The target is the POLO box domain of the Caenorhabditis elegans serine/threonine-protein kinase plk-2.

Target sequence: TLRVWFRTKSAIVLHLSNGTVQINFFNDHIKMVLCPLMQAVTFIDENKRMFTYKFSHLAENGCPEKFLHRIQYAKCMIQRLVE

Starting minibinder: MSIEEQIKKFLEKEGNSELFKDYLELKKYLRSKGFSEKDIKKVDERMEAIILILLINFIEQGRKRLSKEERREIIRRRIRRLLKDIKKEYEKKQ

Here is the predicted structure of the unmutated complex.
């Protein structure tokens, strides 16, 4: 279920009851789902293709620049959720 | 799986099992002060958020190789600070 949601200029941010944070970006229709349970992030592109990466994999092997900016945005949104 | 179990598994995996006891003791303390379960649930939500923030911070470190001990200490220090802050915030509400 949904705990809270809000809208920014760039995205809708959804915080779910299981701790999952979902960010739906307006411009390119990409969705990003951060799951603390799985310790993973999933990107869903405009064609509904899903790409899942463990946080440990990204930390150890590097994060592609195109994903890093979105993950940094998610960090800001998560900080806002707890304020 | 419950929020508490998620937090427990993360802390155990990261070698910080003692922090789970601290977290449970904080919630027990807040209950003894009369805070509602709704107020106590917000502690769980803040713990989940800090776990995500920590995981993202490690991604941002990139190829900077942290030892397991360095990672453990970063997590410990940050979560201890959070628990102290929560306690102070709730005590001010009384």
């Amino acid at each position: 279920t949904l705990r809270v949601w809000f809208r920014t200029k760039s995205a809708i941010v959804l915080h779910l009851s299981n701790g999952t944070v979902q960010i739906n970006f307006f411009n390119d229709h990409i969705k990003m789902v951060l799951c603390p349970l799985m310790q993973a992030v999933t990107f869903i592109d405009e064609n509904k293709r899903m790409f899942t990466y463990k946080f440990s994999h990204l930390a150890e092997n590097g994060c592609p620049e195109k994903f890093l900016h979105r993950i940094q945005y998610a960090k800001c949104m998560i900080q806002r959720l707890v304020e | 799986m419950s929020i508490e179990e998620q937090i427990k598994k993360f802390l155990e995996k990261e070698g910080n099992s003692e922090l789970f006891k601290d977290y449970l003791e904080l919630k027990k303390y807040l209950r003894s002060k009369g805070f509602s379960e709704k107020d106590i649930k917000k502690v769980d939500e803040r713990m989940e958020a800090i776990i995500l923030i920590l995981l993202i911070n490690f991604i941002e470190q990139g190829r900077k190789r942290l030892s397991k001990e360095e990672r453990r200490e970063i997590i410990r220090r940050r979560i201890r600070r959070l628990l102290k802050d929560i306690k102070k915030e709730y005590e001010k509400k009384q």

Every structure and binding outcome here comes from computation rather than experiment.

## Candidate 1

We begin with E48S and I59F. Binder Glu48 forms a salt bridge with target Arg3, while Ile59 rests against the target's Phe55, Leu58, Ala59 and Cys63. So, this candidate versus the starting design, our incumbent: they are predicted to bind about equally, and the incumbent stays. Ser48 hydrogen-bonds to target His15, and Phe59 exchanges target Phe55 and Ala59 for Leu68 and Ile71. These may be even trades.

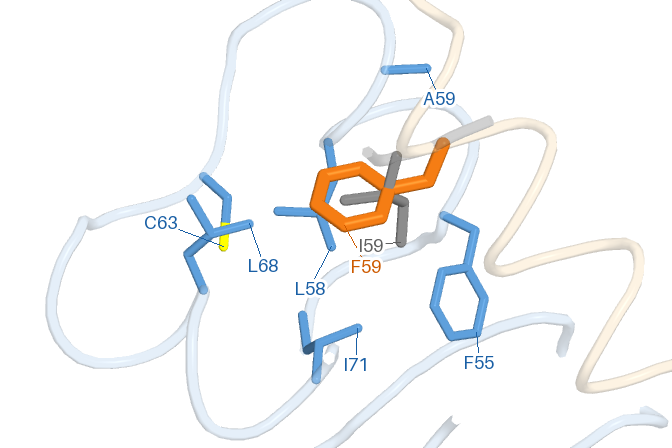
I59F near target Phe55, Leu68 and Ile71, with the old side chain gray, the new orange and target residues blue. These views use one predicted model apiece and draw its polar contacts as dashes; the text counts only contacts that most of the models share.

## Candidate 2

Next come M1F, Q6L and A49F. Binder Met1 and Gln6 touch target Leu37; Ala49 touches target Val82. Affinity is estimated to be lower than the incumbent's. Phe49 adds target His15, Ile78 and Leu81, but binder Glu48 loses its salt bridge. The ring may crowd this spot, though no mutation is isolated.

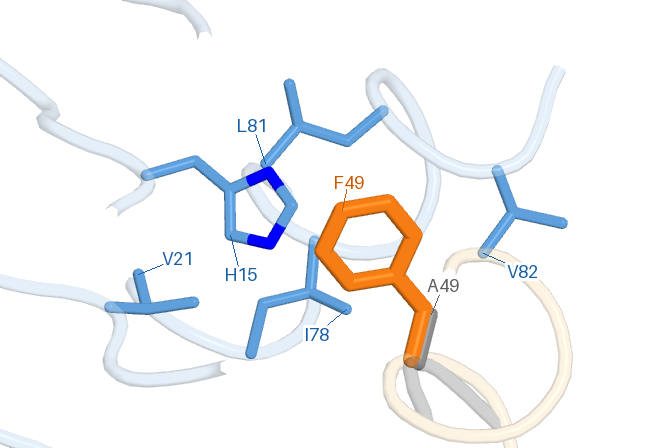
A49F beside target His15, Ile78, Leu81 and Val82.

## Candidate 3

Now take L52I, N57D and R63H. Binder Leu52 sits against target Pro36, Phe55 and Ile78, Asn57 hydrogen-bonds to target Lys75, and Arg63 has no lasting partner. Compared with the incumbent, this binder shows a predicted loss of affinity. Asp57 pairs with Lys75, but Ile52 loses Phe55. Branching near the backbone may suit this hydrophobic patch poorly.

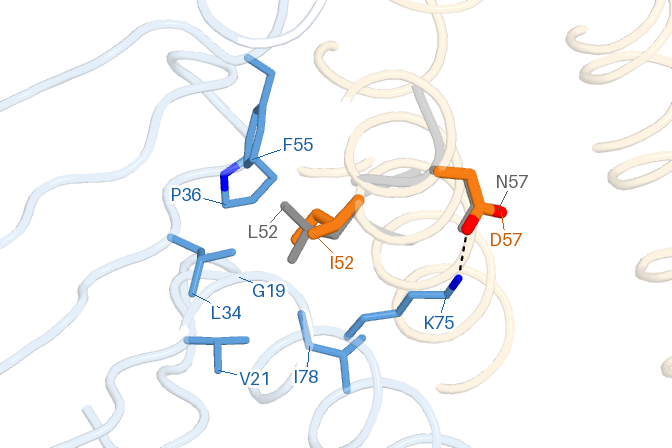
L52I and N57D with target Pro36, Phe55 and Lys75.

## Candidate 4

Here we have E48I, A49S and I56L. Binder Glu48 pairs with target Arg3, Ala49 meets target Val82, and Ile56 contacts target Leu34, Ile71 and Lys75. So, candidate versus incumbent: the candidate is expected to bind more weakly. Leu56 adds target Ala74, but Ile48 swaps the salt bridge for target Pro36, and Ser49 only grazes the surface. Those losses plausibly dominate.

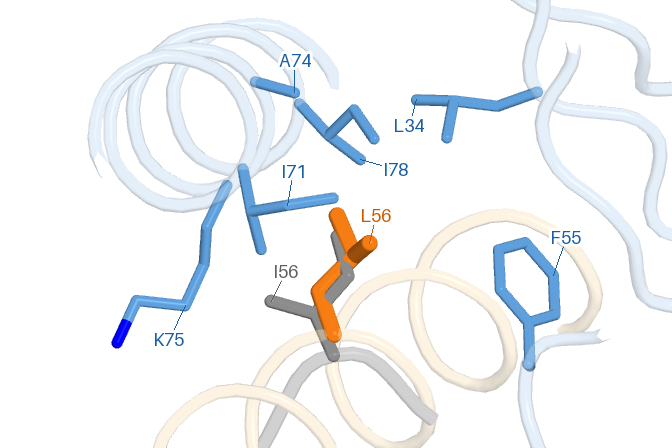
I56L among target Leu34, Ile71, Ala74 and Lys75.

## Candidate 5

Consider M1V and L52M. Binder Met1 touches target Leu37; Leu52 touches target Pro36, Phe55 and Ile78. Estimated affinity is higher than the incumbent's, so both mutations carry forward. Val1 keeps Leu37, while Met52 trades Phe55 for Leu34 on a target strand. Flexible methionine may fit better, although Val1 could contribute.

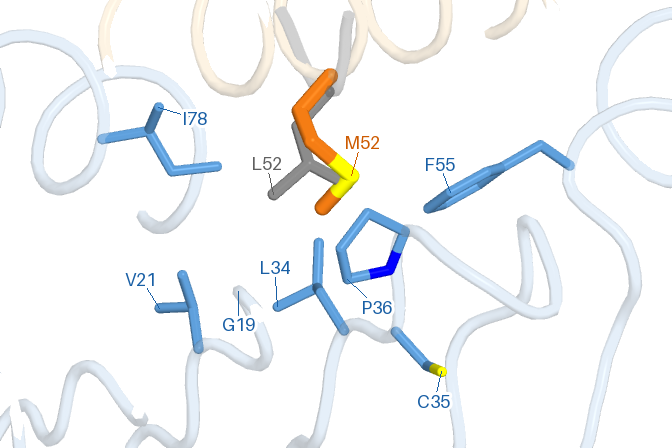
L52M with target Leu34, Pro36, Phe55 and Ile78.

## Candidate 6

Next are E48Q and L82K. Binder Glu48 contacts target Arg3 and Pro36; Leu82, on the binder's fourth helix, makes no consistent contact. Against the incumbent, modelled affinity is essentially unchanged, and neither is kept. Gln48 hydrogen-bonds to target Arg3 and the Asn18 backbone, perhaps compensating for the salt bridge.

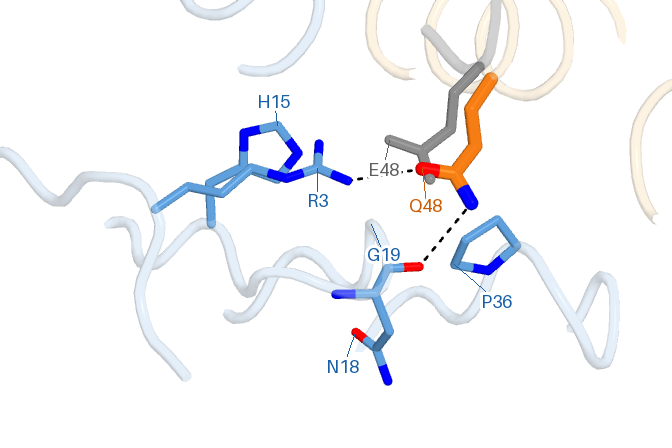
E48Q near target Arg3, Asn18 and Pro36.

## Candidate 7

Now come M52L, L55Q and G62S. Binder Met52 contacts target Leu34, Pro36 and Ile78, Leu55 lies against target Gln39 and Phe55, and Gly62 skims target Ala59. So, versus the incumbent: this candidate is predicted to bind tighter, and takes over. Gln55 keeps both neighbours and hydrogen-bonds to Gln39, which a leucine side chain cannot do. Ser62 settles against Ala59, and Leu52 regains target Phe55. The added bond and packing probably help.

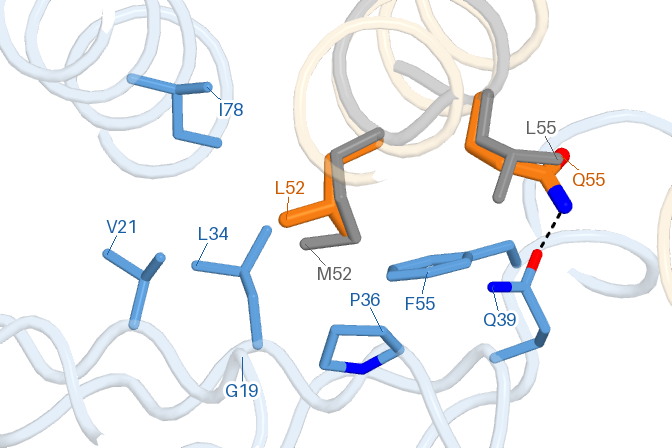
M52L and L55Q with target Pro36, Gln39 and Phe55.

## Candidate 8

This one combines E45I, L52M, I56L and N57H. Binder Glu45 pairs with target Arg3, and Asn57 with target Lys75; Leu52 and Ile56 cover the patch around target Leu34, Ile71 and Ile78. Affinity is estimated to be slightly higher, making this the incumbent. Ile45 touches Arg3 without a salt bridge, His57 preserves the hydrogen bond, Met52 reaches Leu34, and Leu56 adds target Ala74. Fuller packing may narrowly outweigh lost polar contacts.

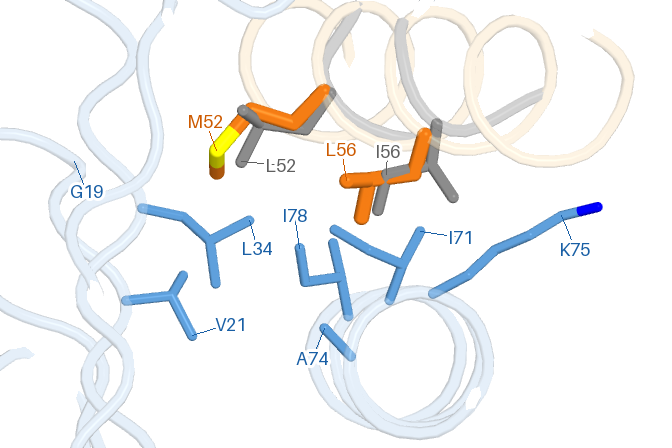
I56L and L52M with target Leu34, Ala74 and Ile78.

## Candidate 9

Take E48D, M52I, Q55L and L56Q. Binder Glu48 and Gln55 bond to target Arg3 and Gln39, while Met52 and Leu56 share target Leu34. Compared with the incumbent, we see a large predicted loss of affinity. The binder docks differently, with Asp48 at target Lys75 and Gln56 at target Pro36 and Phe55. Polar glutamine at 56 may undermine the hydrophobic centre.

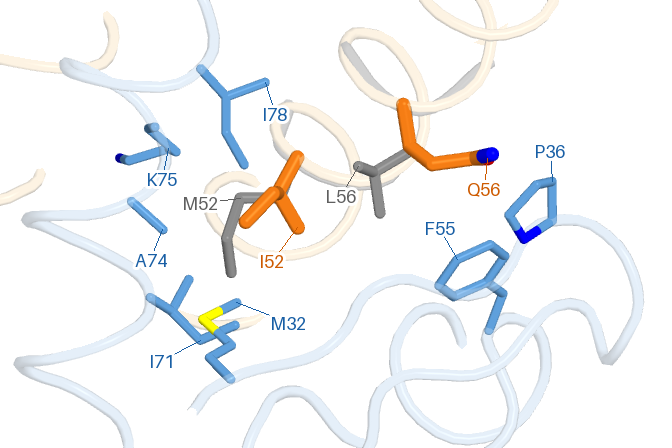
M52I and L56Q near target Pro36, Phe55 and Ile78, with the old binder laid onto the new pose.

## Candidate 10

Next, A49L and I50L. Binder Ala49 touches target Val82; Ile50 lacks a regular partner. So, candidate versus incumbent: predicted binding is about the same, and the incumbent remains. Leu49 adds target His15, Ile78 and Leu81, but packing on target Leu37 and Gln39 thins, possibly cancelling the gain.

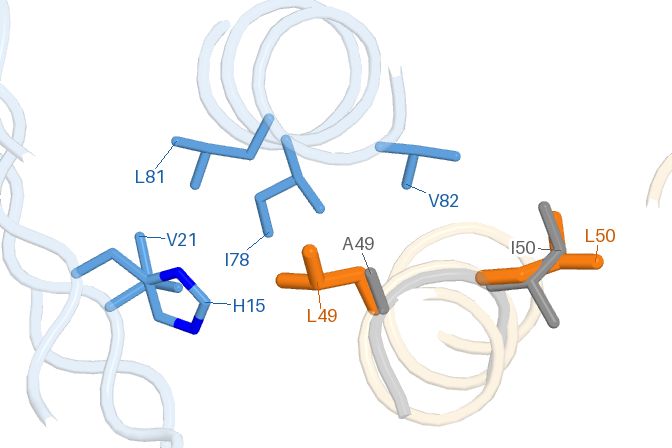
A49L and I50L beside target His15, Leu81 and Val82.

## Candidate 11

Now consider E48L and L56V. Binder Glu48 pairs with target Arg3; Leu56 contacts target Leu34, Ile71, Ala74 and Lys75. Estimated affinity falls below the incumbent's. Leu48 cannot form the salt bridge, and the shorter Val56 misses Leu34 and Ala74. Either loss could be responsible.

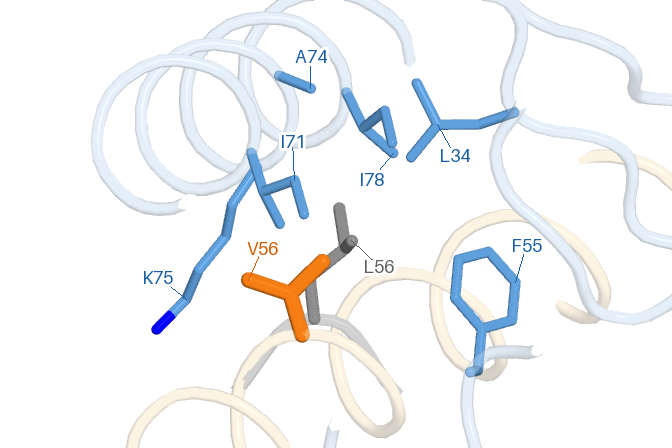
L56V among target Leu34, Ile71 and Ala74.

## Candidate 12

Here are Q6E, L56F, E60R and L82M. Binder Gln6 touches target Leu37, Leu56 fills the hydrophobic patch, Glu60 pairs with target Lys75, and Leu82 has no stable contact. Relative to the incumbent, computed affinity drops. The binder repositions, leaving Arg60 near the similarly positive target Arg3. Phenylalanine's bulk or the charge reversal may disrupt the earlier fit.

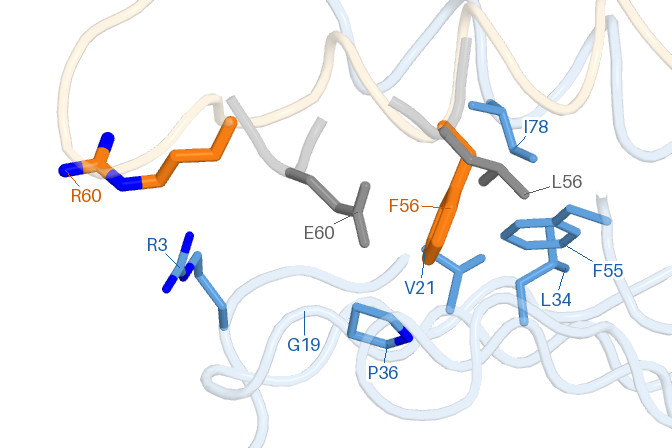
L56F and E60R near target Arg3, Leu34 and Phe55, with the old binder superimposed on the new pose.

## Candidate 13

We turn to E48Q, M52L, L56A and S62G. These binder positions touch target Arg3, Pro36, Ile71 and Ala59, respectively, among others. So, against the incumbent: weaker binding is predicted. Ala56 retains only target Lys75, Gln48 misses Arg3, and Gly62 merely brushes Ala59. Alanine probably leaves the hydrophobic patch underfilled.

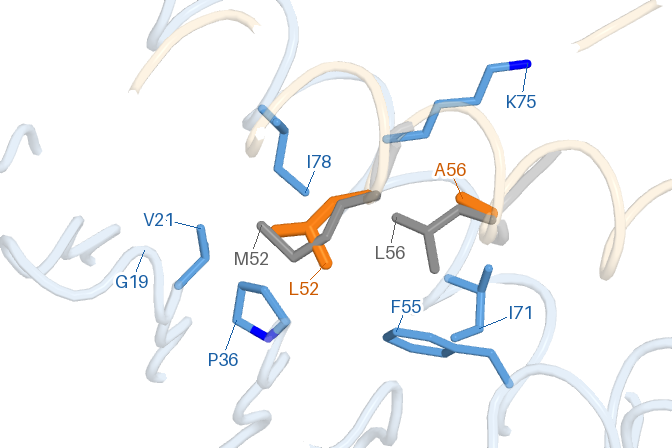
M52L and L56A with target Pro36, Ile71 and Lys75.

## Candidate 14

Consider Q55L, H57D and S62G. Binder Gln55 and His57 hydrogen-bond to target Gln39 and Lys75; Ser62 touches target Ala59. Affinity is estimated to be lower than the incumbent's. Asp57 gains a salt bridge to Lys75, apparently too little to offset the lost Gln39 bond and looser Ala59 contact.

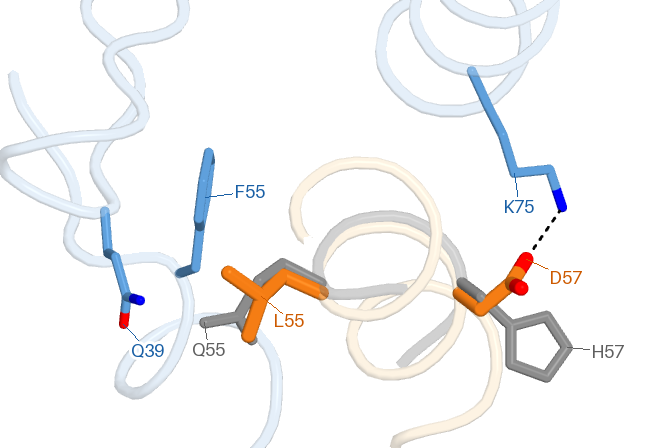
Q55L and H57D with target Gln39, Phe55 and Lys75.

## What the predictions favor

The best design is candidate 8, predicted to bind far better than the start. It carries M1V, E45I, L52M, L55Q, I56L, N57H and G62S.

Final sequence: VSIEEQIKKFLEKEGNSELFKDYLELKKYLRSKGFSEKDIKKVDIRMEAIIMILQLHFIEQSRKRLSKEERREIIRRRIRRLLKDIKKEYEKKQ

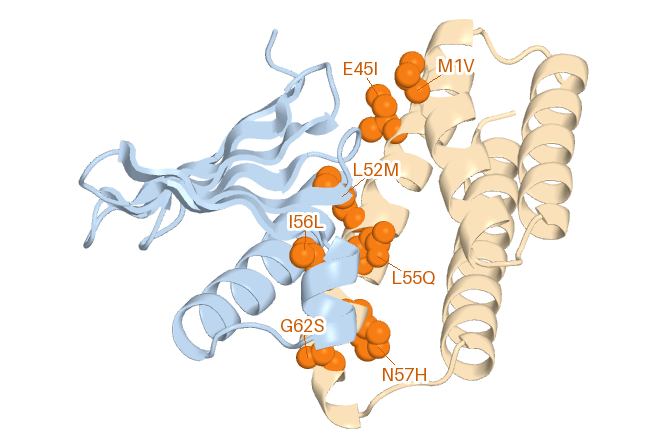
The final complex, with the target pale blue, the binder pale orange and changed side chains as orange spheres.

The binder's third helix carries most of the interface. At its centre, the predictions favor methionine or leucine at 52 and leucine or isoleucine at 56, covering target Leu34, Pro36, Ile71 and Ile78, supported by binder Ile53 and Ile59. Around that centre they favor polar partners: glutamate or another hydrogen-bonding residue at 48, glutamine at 55 for target Gln39, His57 and Glu60 for target Lys75, and serine at 62 against target Ala59.

They disfavor designs with small, polar or aromatic residues at 56, isoleucine at 52, hydrophobic residues at 48, aspartate at 57 or arginine at 60, and extra bulk at 49 brings no predicted gain. Because the mutations always come in groups, each preference remains an inference.